# Tuning a nanobody against a bacterial response regulator

The starting design is a 114-residue nanobody that lays all three of its binding loops, or CDRs, against a DNA-binding response regulator from Gammaproteobacteria. All structures and outcomes here are computed predictions, not laboratory measurements.

The target, which may be one domain of the full protein: MVKARILIIEDDLEISRLTAMYLEAENYETKIVNDGLLAIDTIKRYQPDLIILDLMLPGLDGIEICKQSRCFYFSPILVLTACADDMSEVSLLKLGADDYLTKPIHGSAH

The starting nanobody: QVQLVESGGGLVQVGGSLRLSCVVSGSISGLAIMGWYRQAPGKRREMVADILGTVFTNYAGSVKGRFTISRDNAKKTSYLQMNNVKPEDTGVYYCRLFFGSEYWGQGTQVTVSS

Modelled complex:
Amino acid sequence: MVKARILIIEDDLEISRLTAMYLEAENYETKIVNDGLLAIDTIKRYQPDLIILDLMLPGLDGIEICKQSRCFYFSPILVLTACADDMSEVSLLKLGADDYLTKPIHGSAH
Amino acid sequence: QVQLVESGGGLVQVGGSLRLSCVVSGSISGLAIMGWYRQAPGKRREMVADILGTVFTNYAGSVKGRFTISRDNAKKTSYLQMNNVKPEDTGVYYCRLFFGSEYWGQGTQVTVSS
């Protein structure tokens, strides 16, 4: 029995695959979306218990994904960003993101 | 090198409360899973709670509703708030960190007395 279903929205193929592997080792089920344009439809079809969302995506940006998903998705959204920009954090909290984490500099090691 | 140090253990009366802390030294990913496990004498180590990010929590059925895990990423600290403790909560509590690799603290003793 898996702990929960996690959707990873991250364009970097290596980072998304490694993230999925680490979470699956902890008995999560994962699904990866590498293209932001596919994110909303995938959220609807997959119905995850948690979304991990990278703001820096080609196509529909992460802020817009968060905004649009909150029209129908009410489970937790964990946002990752490489930028310590307080304005981005404020915008995400106003859009209903549940958690905002700066991507680690050592993310290049993952 | 990553090291975990638990604190806050001790003697607590049945029905009482206790808060455990685990401070992580070194660099960690914000996506690392932090957790608390416990081991009673003669029993296997069991999961008590874990947390992914700061909001996605899981609890053992025996502690749900009584214990709360939380995490402060700025302080690199996880907390286990233990409320309404019972004799079966007695044991050594270990902090766990996982992100590809698994790290454990040395444990802090919690003893519940009547």

Residues are numbered sequentially along each chain, not by an antibody scheme.

CDR2 supplies much of the interface. Its L52 and F56 cover a largely hydrophobic target patch that includes A4, L23, Y28 and L50, while its V55 rests on target P76 and D98. Binder D50 forms a salt bridge with target K3, and binder T54 and N58 hydrogen-bond to target D99 and Y28, respectively.

In CDR1, L31 meets target L80 and I33 meets target E26. CDR3 lies along a target helix, with R96 forming a salt bridge to target E26, F98 against target A25 and E26, and F99 against target Y22.

Each trial makes substitutions in the current lead, the best nanobody so far, and is judged against it.

## Trial 1: S27W+R96Q

Combining S27W in CDR1 with R96Q in CDR3 is predicted to be deleterious. Serine only grazes target H106, whereas tryptophan rests on target G107. Glutamine, being uncharged, gives up the salt bridge to target E26. That loss is a plausible cause, though the two substitutions cannot be separated. Neither is kept.

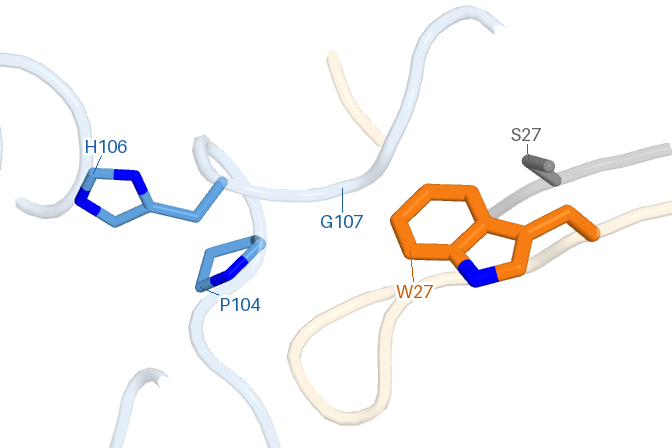
S27W near target P104, H106 and G107, with the old side chain in gray, the new one in orange and target residues in blue. These views use one predicted model apiece and draw its polar contacts as dashes; the text follows the consensus of the predictions, so the two can differ.

## Trial 2: F99Y

F99Y adds a hydroxyl to a CDR3 ring and is predicted to be neutral. Either ring lies against target Y22, so the hydroxyl appears to offer little. Elsewhere, binder N58 loses its hydrogen bond to target Y28. The starting design remains the current lead.

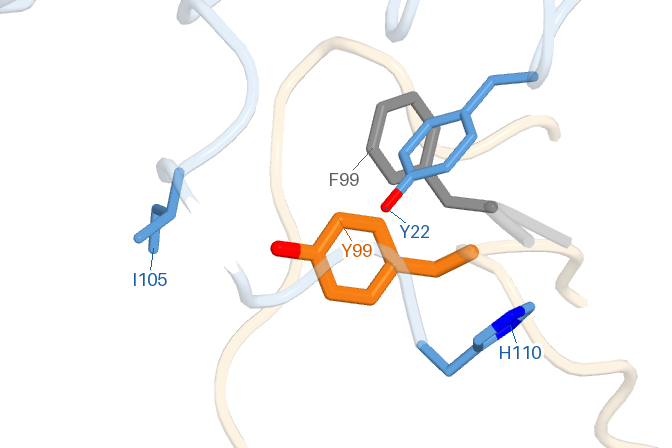
F99Y with target Y22, I105 and H110.

## Trial 3: N58S

With N58S in CDR2, computed binding stays about level. The shorter serine drops the hydrogen bond to target Y28 and finds no lasting replacement, which suggests that this bond contributes little. N58 stays.

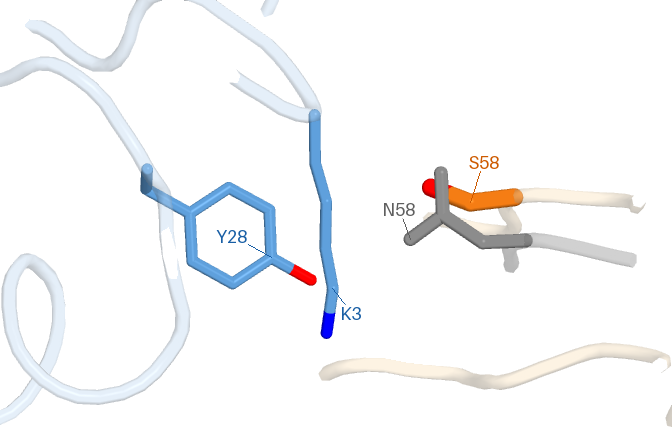
N58S beside target K3 and Y28.

## Trial 4: F99M

F99M puts a flexible side chain in place of the CDR3 ring, and computed binding goes up. Methionine hardly meets target Y22, but binder L31 now packs against that tyrosine, and both L31 and F98 gain backbone hydrogen bonds to it. Removing the ring may let these neighbors settle around it.

Binder D50 also escapes the like charge of target E26, while the contacts of binder L52 with target L23 and binder N58 with target Y28 lapse. F99M is carried forward.

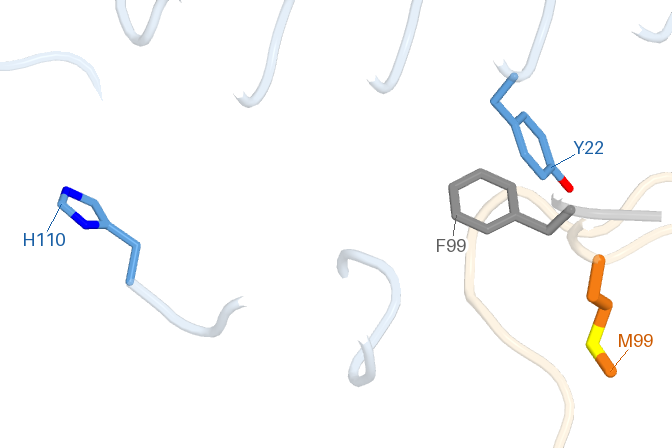
F99M next to target Y22 and H110.

## Trial 5: F56L

F56L in CDR2 is superior by the score. Leucine keeps the contacts with target A4, Y28 and L50 and trades the acidic D49 for the nonpolar I6. A branched aliphatic chain seems to fit this patch better than a flat ring, even though binder L31 loses touch with target L80. The current lead now carries F56L+F99M.

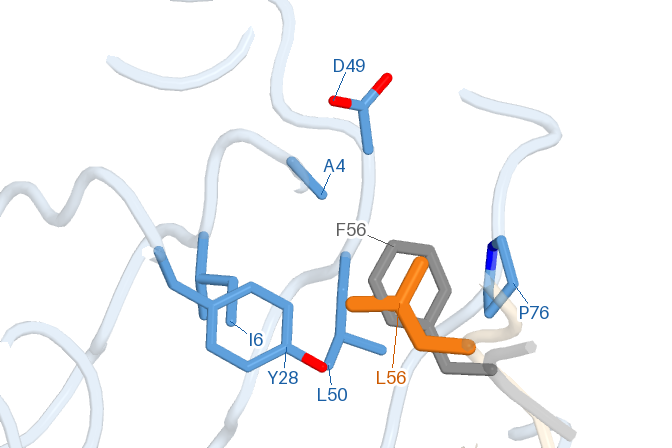
F56L among target A4, I6, Y28, D49 and L50.

## Trial 6: D50Q

Computed binding falls sharply with D50Q in CDR2. Aspartate lies against target K3 and pairs with its positive charge, something neutral glutamine cannot do. The variant cannot be placed reliably on the target, so blaming the lost salt bridge is an inference. D50 is retained.

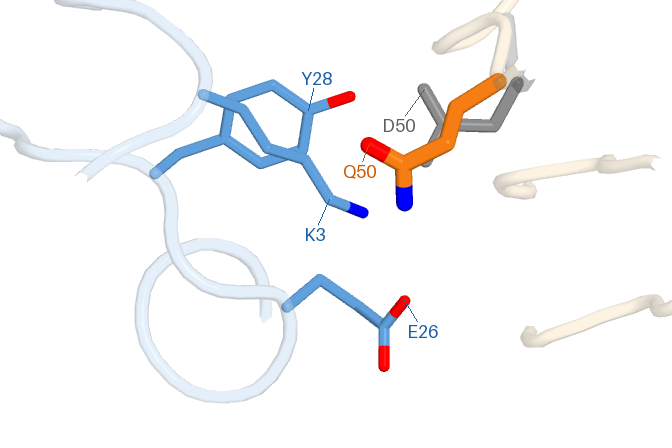
D50Q laid onto the earlier design's pose, near target K3, E26 and Y28.

## Trial 7: L31Q+A32S

The CDR1 pair L31Q+A32S is predicted to be strongly deleterious. Leucine packs against target Y22 and L101, whereas glutamine meets target P104 instead, and serine loses alanine's faint contact with Y22. The backbone hydrogen bonds from binder positions 31 and 98 to that tyrosine both vanish. Added polarity probably suits this nonpolar surface poorly, but neither substitution can be blamed alone. Both are dropped.

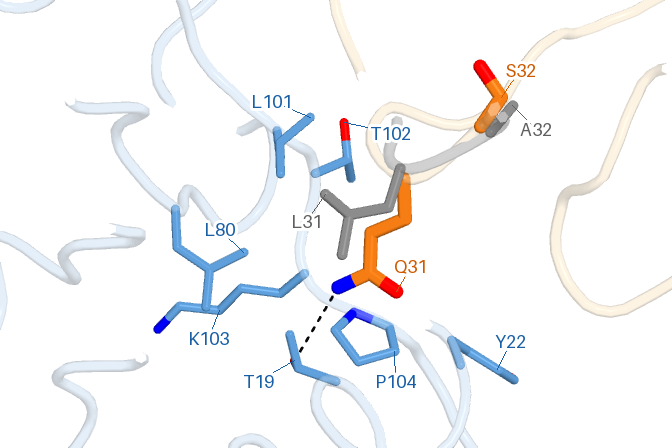
L31Q+A32S with target Y22, L80, L101 and P104.

## Trial 8: L56V

L56V shortens the CDR2 side chain by one carbon and is inferior by the score. Valine still touches target L50 but lets go of A4, I6 and Y28. It is hydrophobic, yet apparently too short to span the patch, so leucine stays.

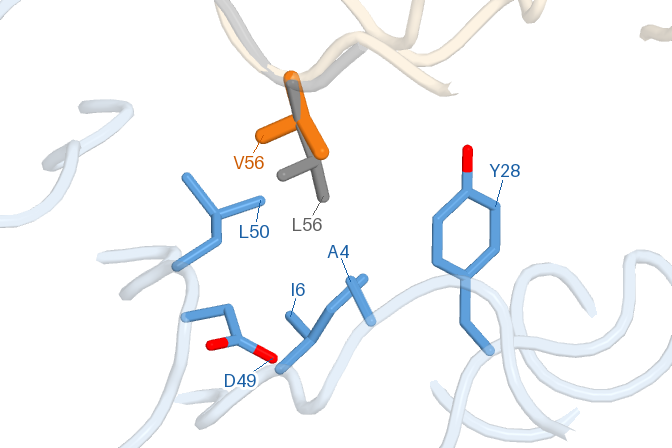
L56V facing target A4, I6, Y28 and L50.

## Trial 9: S29D+L56P

S29D in CDR1 together with L56P in CDR2 sends computed binding far down. Aspartate adds a charge where serine just brushes target Y22, and proline replaces the leucine that covers the patch around target I6. Proline also constrains the backbone and could distort the loop. No dependable bound structure emerges, leaving the cause uncertain, and the pair is discarded.

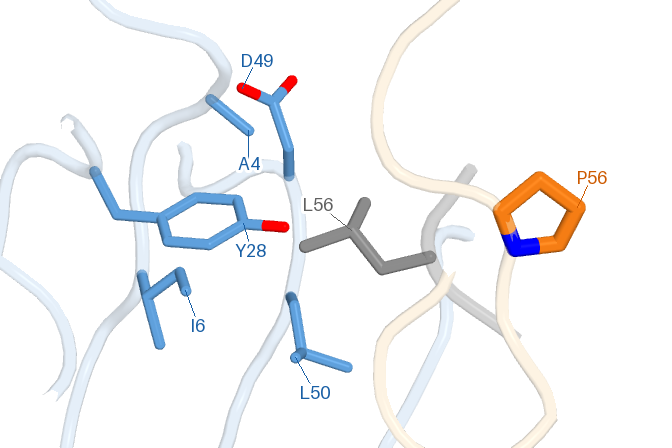
L56P laid onto the earlier design's pose, with target A4, I6, Y28 and L50.

## Trial 10: L56N

L56N is markedly inferior by the score. Asparagine is close to leucine in size, but of leucine's target partners it keeps only L50. Its amide likely pays for shedding water at a greasy site, which could explain why it fares worse than valine. The current lead is unchanged.

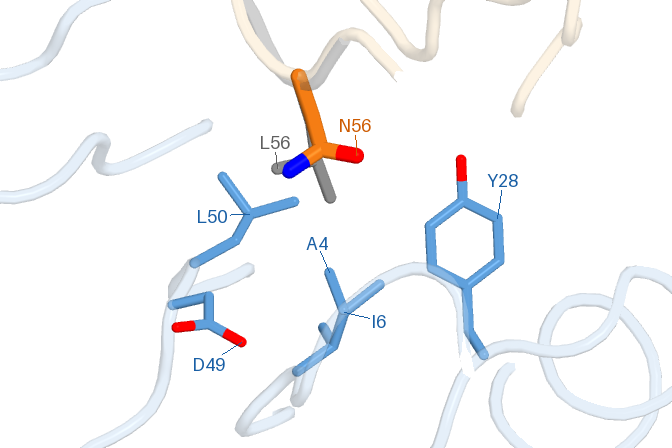
L56N beside target A4, I6, Y28 and L50.

## Trial 11: L52F+T54V

In CDR2, L52F+T54V is predicted to be highly deleterious. Where leucine touches target L23 and Y28, phenylalanine reaches I6, L23, L50, I52 and L78. Valine stays against target D99 but lacks threonine's hydroxyl and loses the hydrogen bond. The nanobody also shifts on the target. Extra bulk, the missing bond or both may be responsible, and neither substitution is kept despite the wider contact.

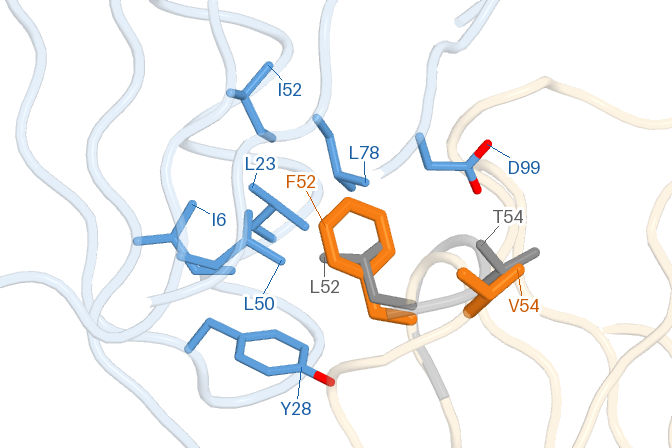
L52F+T54V among target I6, L23, Y28, L50, I52, L78 and D99.

## Trial 12: L31V

L31V in CDR1 leaves computed binding essentially unchanged. Valine keeps target Y22 and exchanges L101 for T19 and L23. The backbone hydrogen bonds to Y22 go, but binder G30 gains one to target T102 and binder L52 picks up target L101. These changes seem to cancel, and L31 remains.

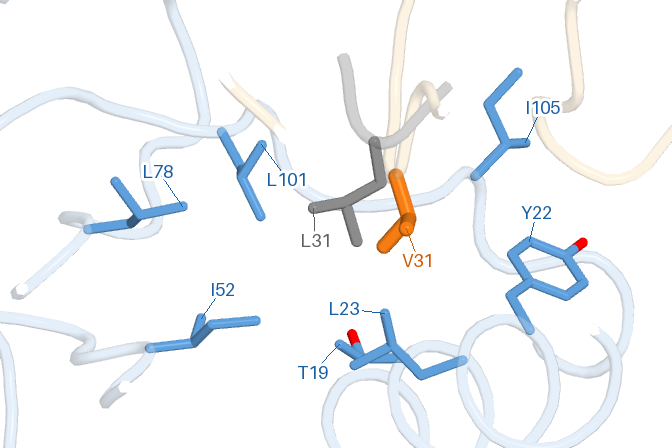
L31V with target T19, Y22, L23 and L101.

## Trial 13: F98R+G100Y

Computed binding goes down with F98R+G100Y in CDR3. Arginine makes a salt bridge to target E26 but gives up phenylalanine's packing and backbone hydrogen bond with target Y22. The new tyrosine leans on target L18 and Y22, where glycine makes little contact.

Other loops adjust: binder L31 trades its packing on target Y22 for I52 and L80, and binder L56 loses target A4 and Y28. The losses may outweigh the gains, though neither substitution is tested alone. The pair is set aside.

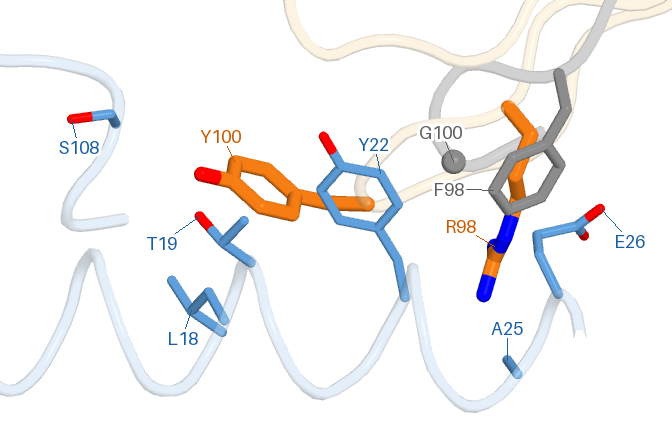
F98R+G100Y along target L18, Y22, A25 and E26.

## Trial 14: F98I

F98I in CDR3 is predicted to be deleterious. Isoleucine preserves both the packing against target Y22 and E26 and the backbone hydrogen bond to Y22, and binder I33 adds a contact with that tyrosine. The contacts do not explain the decline. F98 stays.

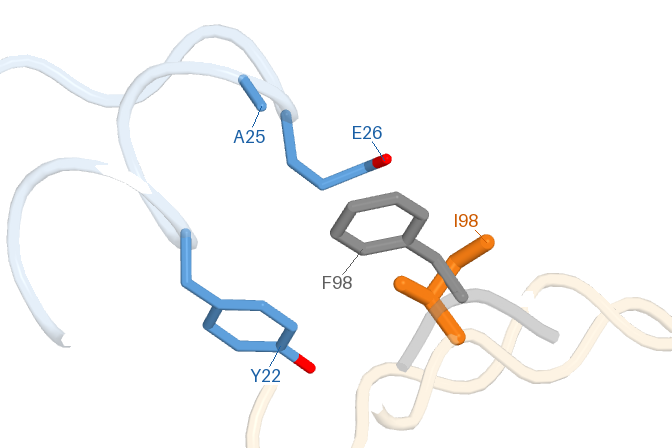
F98I near target Y22, A25 and E26.

## Trial 15: G100R

By the score, G100R in CDR3 is inferior to the current lead. Glycine skims target Y22, while arginine finds no stable partner, although binder I33 gains a contact with the tyrosine. The loop may benefit from glycine's backbone freedom, but the contacts cannot establish that. Glycine is retained.

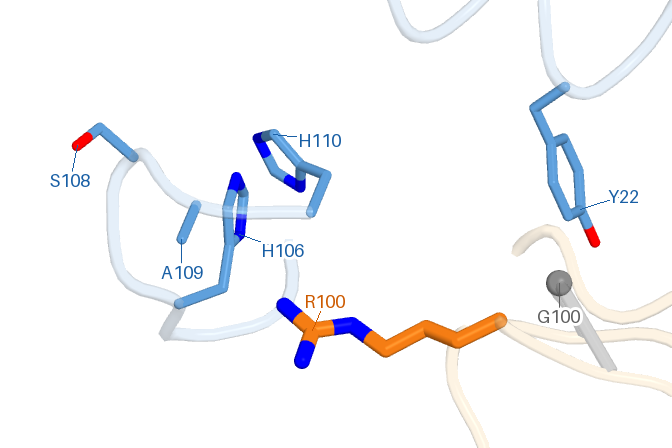
G100R with target Y22, H106, S108 and H110.

## Trial 16: L31Y

L31Y brings an aromatic ring into CDR1, and computed binding drops. Tyrosine keeps leucine's interactions with target Y22 and L101, adds L80 and P104, and hydrogen-bonds to target T19. Binder V55 also reaches target L78. Nothing in these contacts accounts for the result, though the larger ring may be harder to accommodate. Leucine stays.

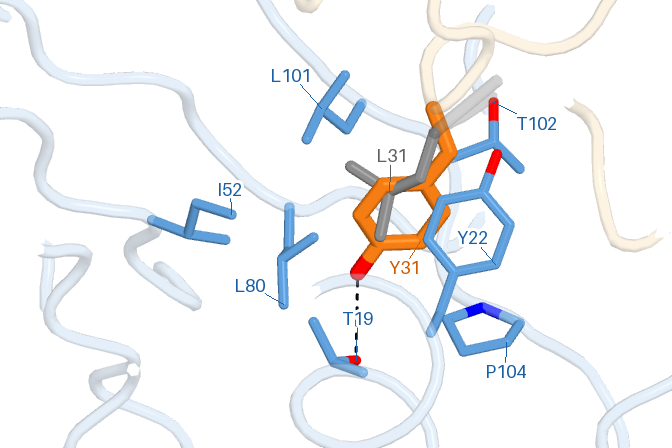
L31Y among target T19, Y22, L80, L101 and P104.

## Trial 17: S29H+V55R

S29H in CDR1 combined with V55R in CDR2 is predicted to be beneficial. Histidine rests against target Y22 and P104, where serine scarcely makes contact. Arginine keeps valine's packing on target P76 and D98 and adds a salt bridge to D98.

Binder G30 also gains a backbone-to-backbone hydrogen bond with target T102, and binder L31 reaches target L80 and P104. Either substitution, or both, could drive the gain, and both enter the current lead.

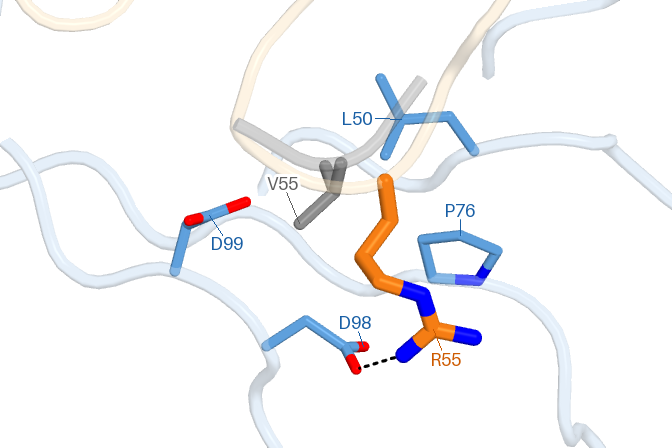
V55R beside target P76, D98 and D99.

## The resulting design: S29H+V55R+F56L+F99M

The best design overall carries S29H+V55R+F56L+F99M. It is far superior to the starting nanobody by the score, and its interface is predicted with confidence.

Its sequence: QVQLVESGGGLVQVGGSLRLSCVVSGSIHGLAIMGWYRQAPGKRREMVADILGTRLTNYAGSVKGRFTISRDNAKKTSYLQMNNVKPEDTGVYYCRLFMGSEYWGQGTQVTVSS

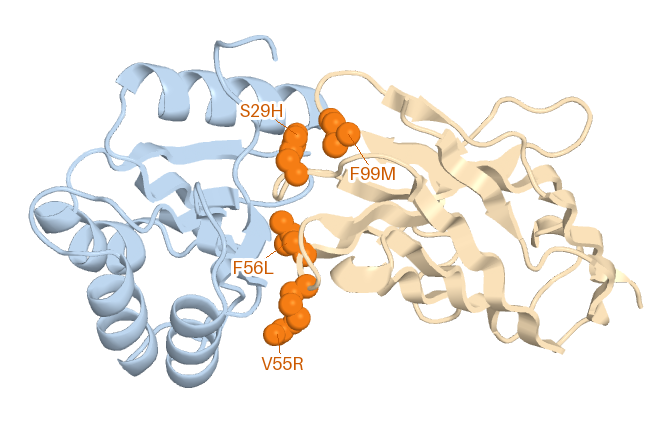
The whole complex, with the target in pale blue, the binder in pale orange and the side chains that differ from the start as orange spheres.

## What this target wants from a binder

The predictions favor medium-sized aliphatic side chains on the target's hydrophobic surfaces. At binder position 56, leucine spans target A4, I6, Y28 and L50 and outperforms the larger phenylalanine, the shorter valine and especially the polar asparagine. Binder position 31 accepts leucine or valine, while tyrosine does worse.

Around target Y22, the favored binder arrangement is phenylalanine at 98, methionine instead of a ring at 99, and glycine at 100, with backbone hydrogen bonds from positions 31 and 98.

The predictions also favor complementary charges: binder D50 with target K3, R96 with target E26, and R55 with target D98. Only D50 is tested in isolation, and R55 earns its place together with H29. Binder N58 appears less important, since serine serves about as well.

The changes to avoid are neutralizing D50, shortening L56 or making it polar, and the pairs L31Q+A32S, S29D+L56P and L52F+T54V. Several variants add contacts yet lower computed binding, so a side chain's fit appears to matter more than how much of the target it touches.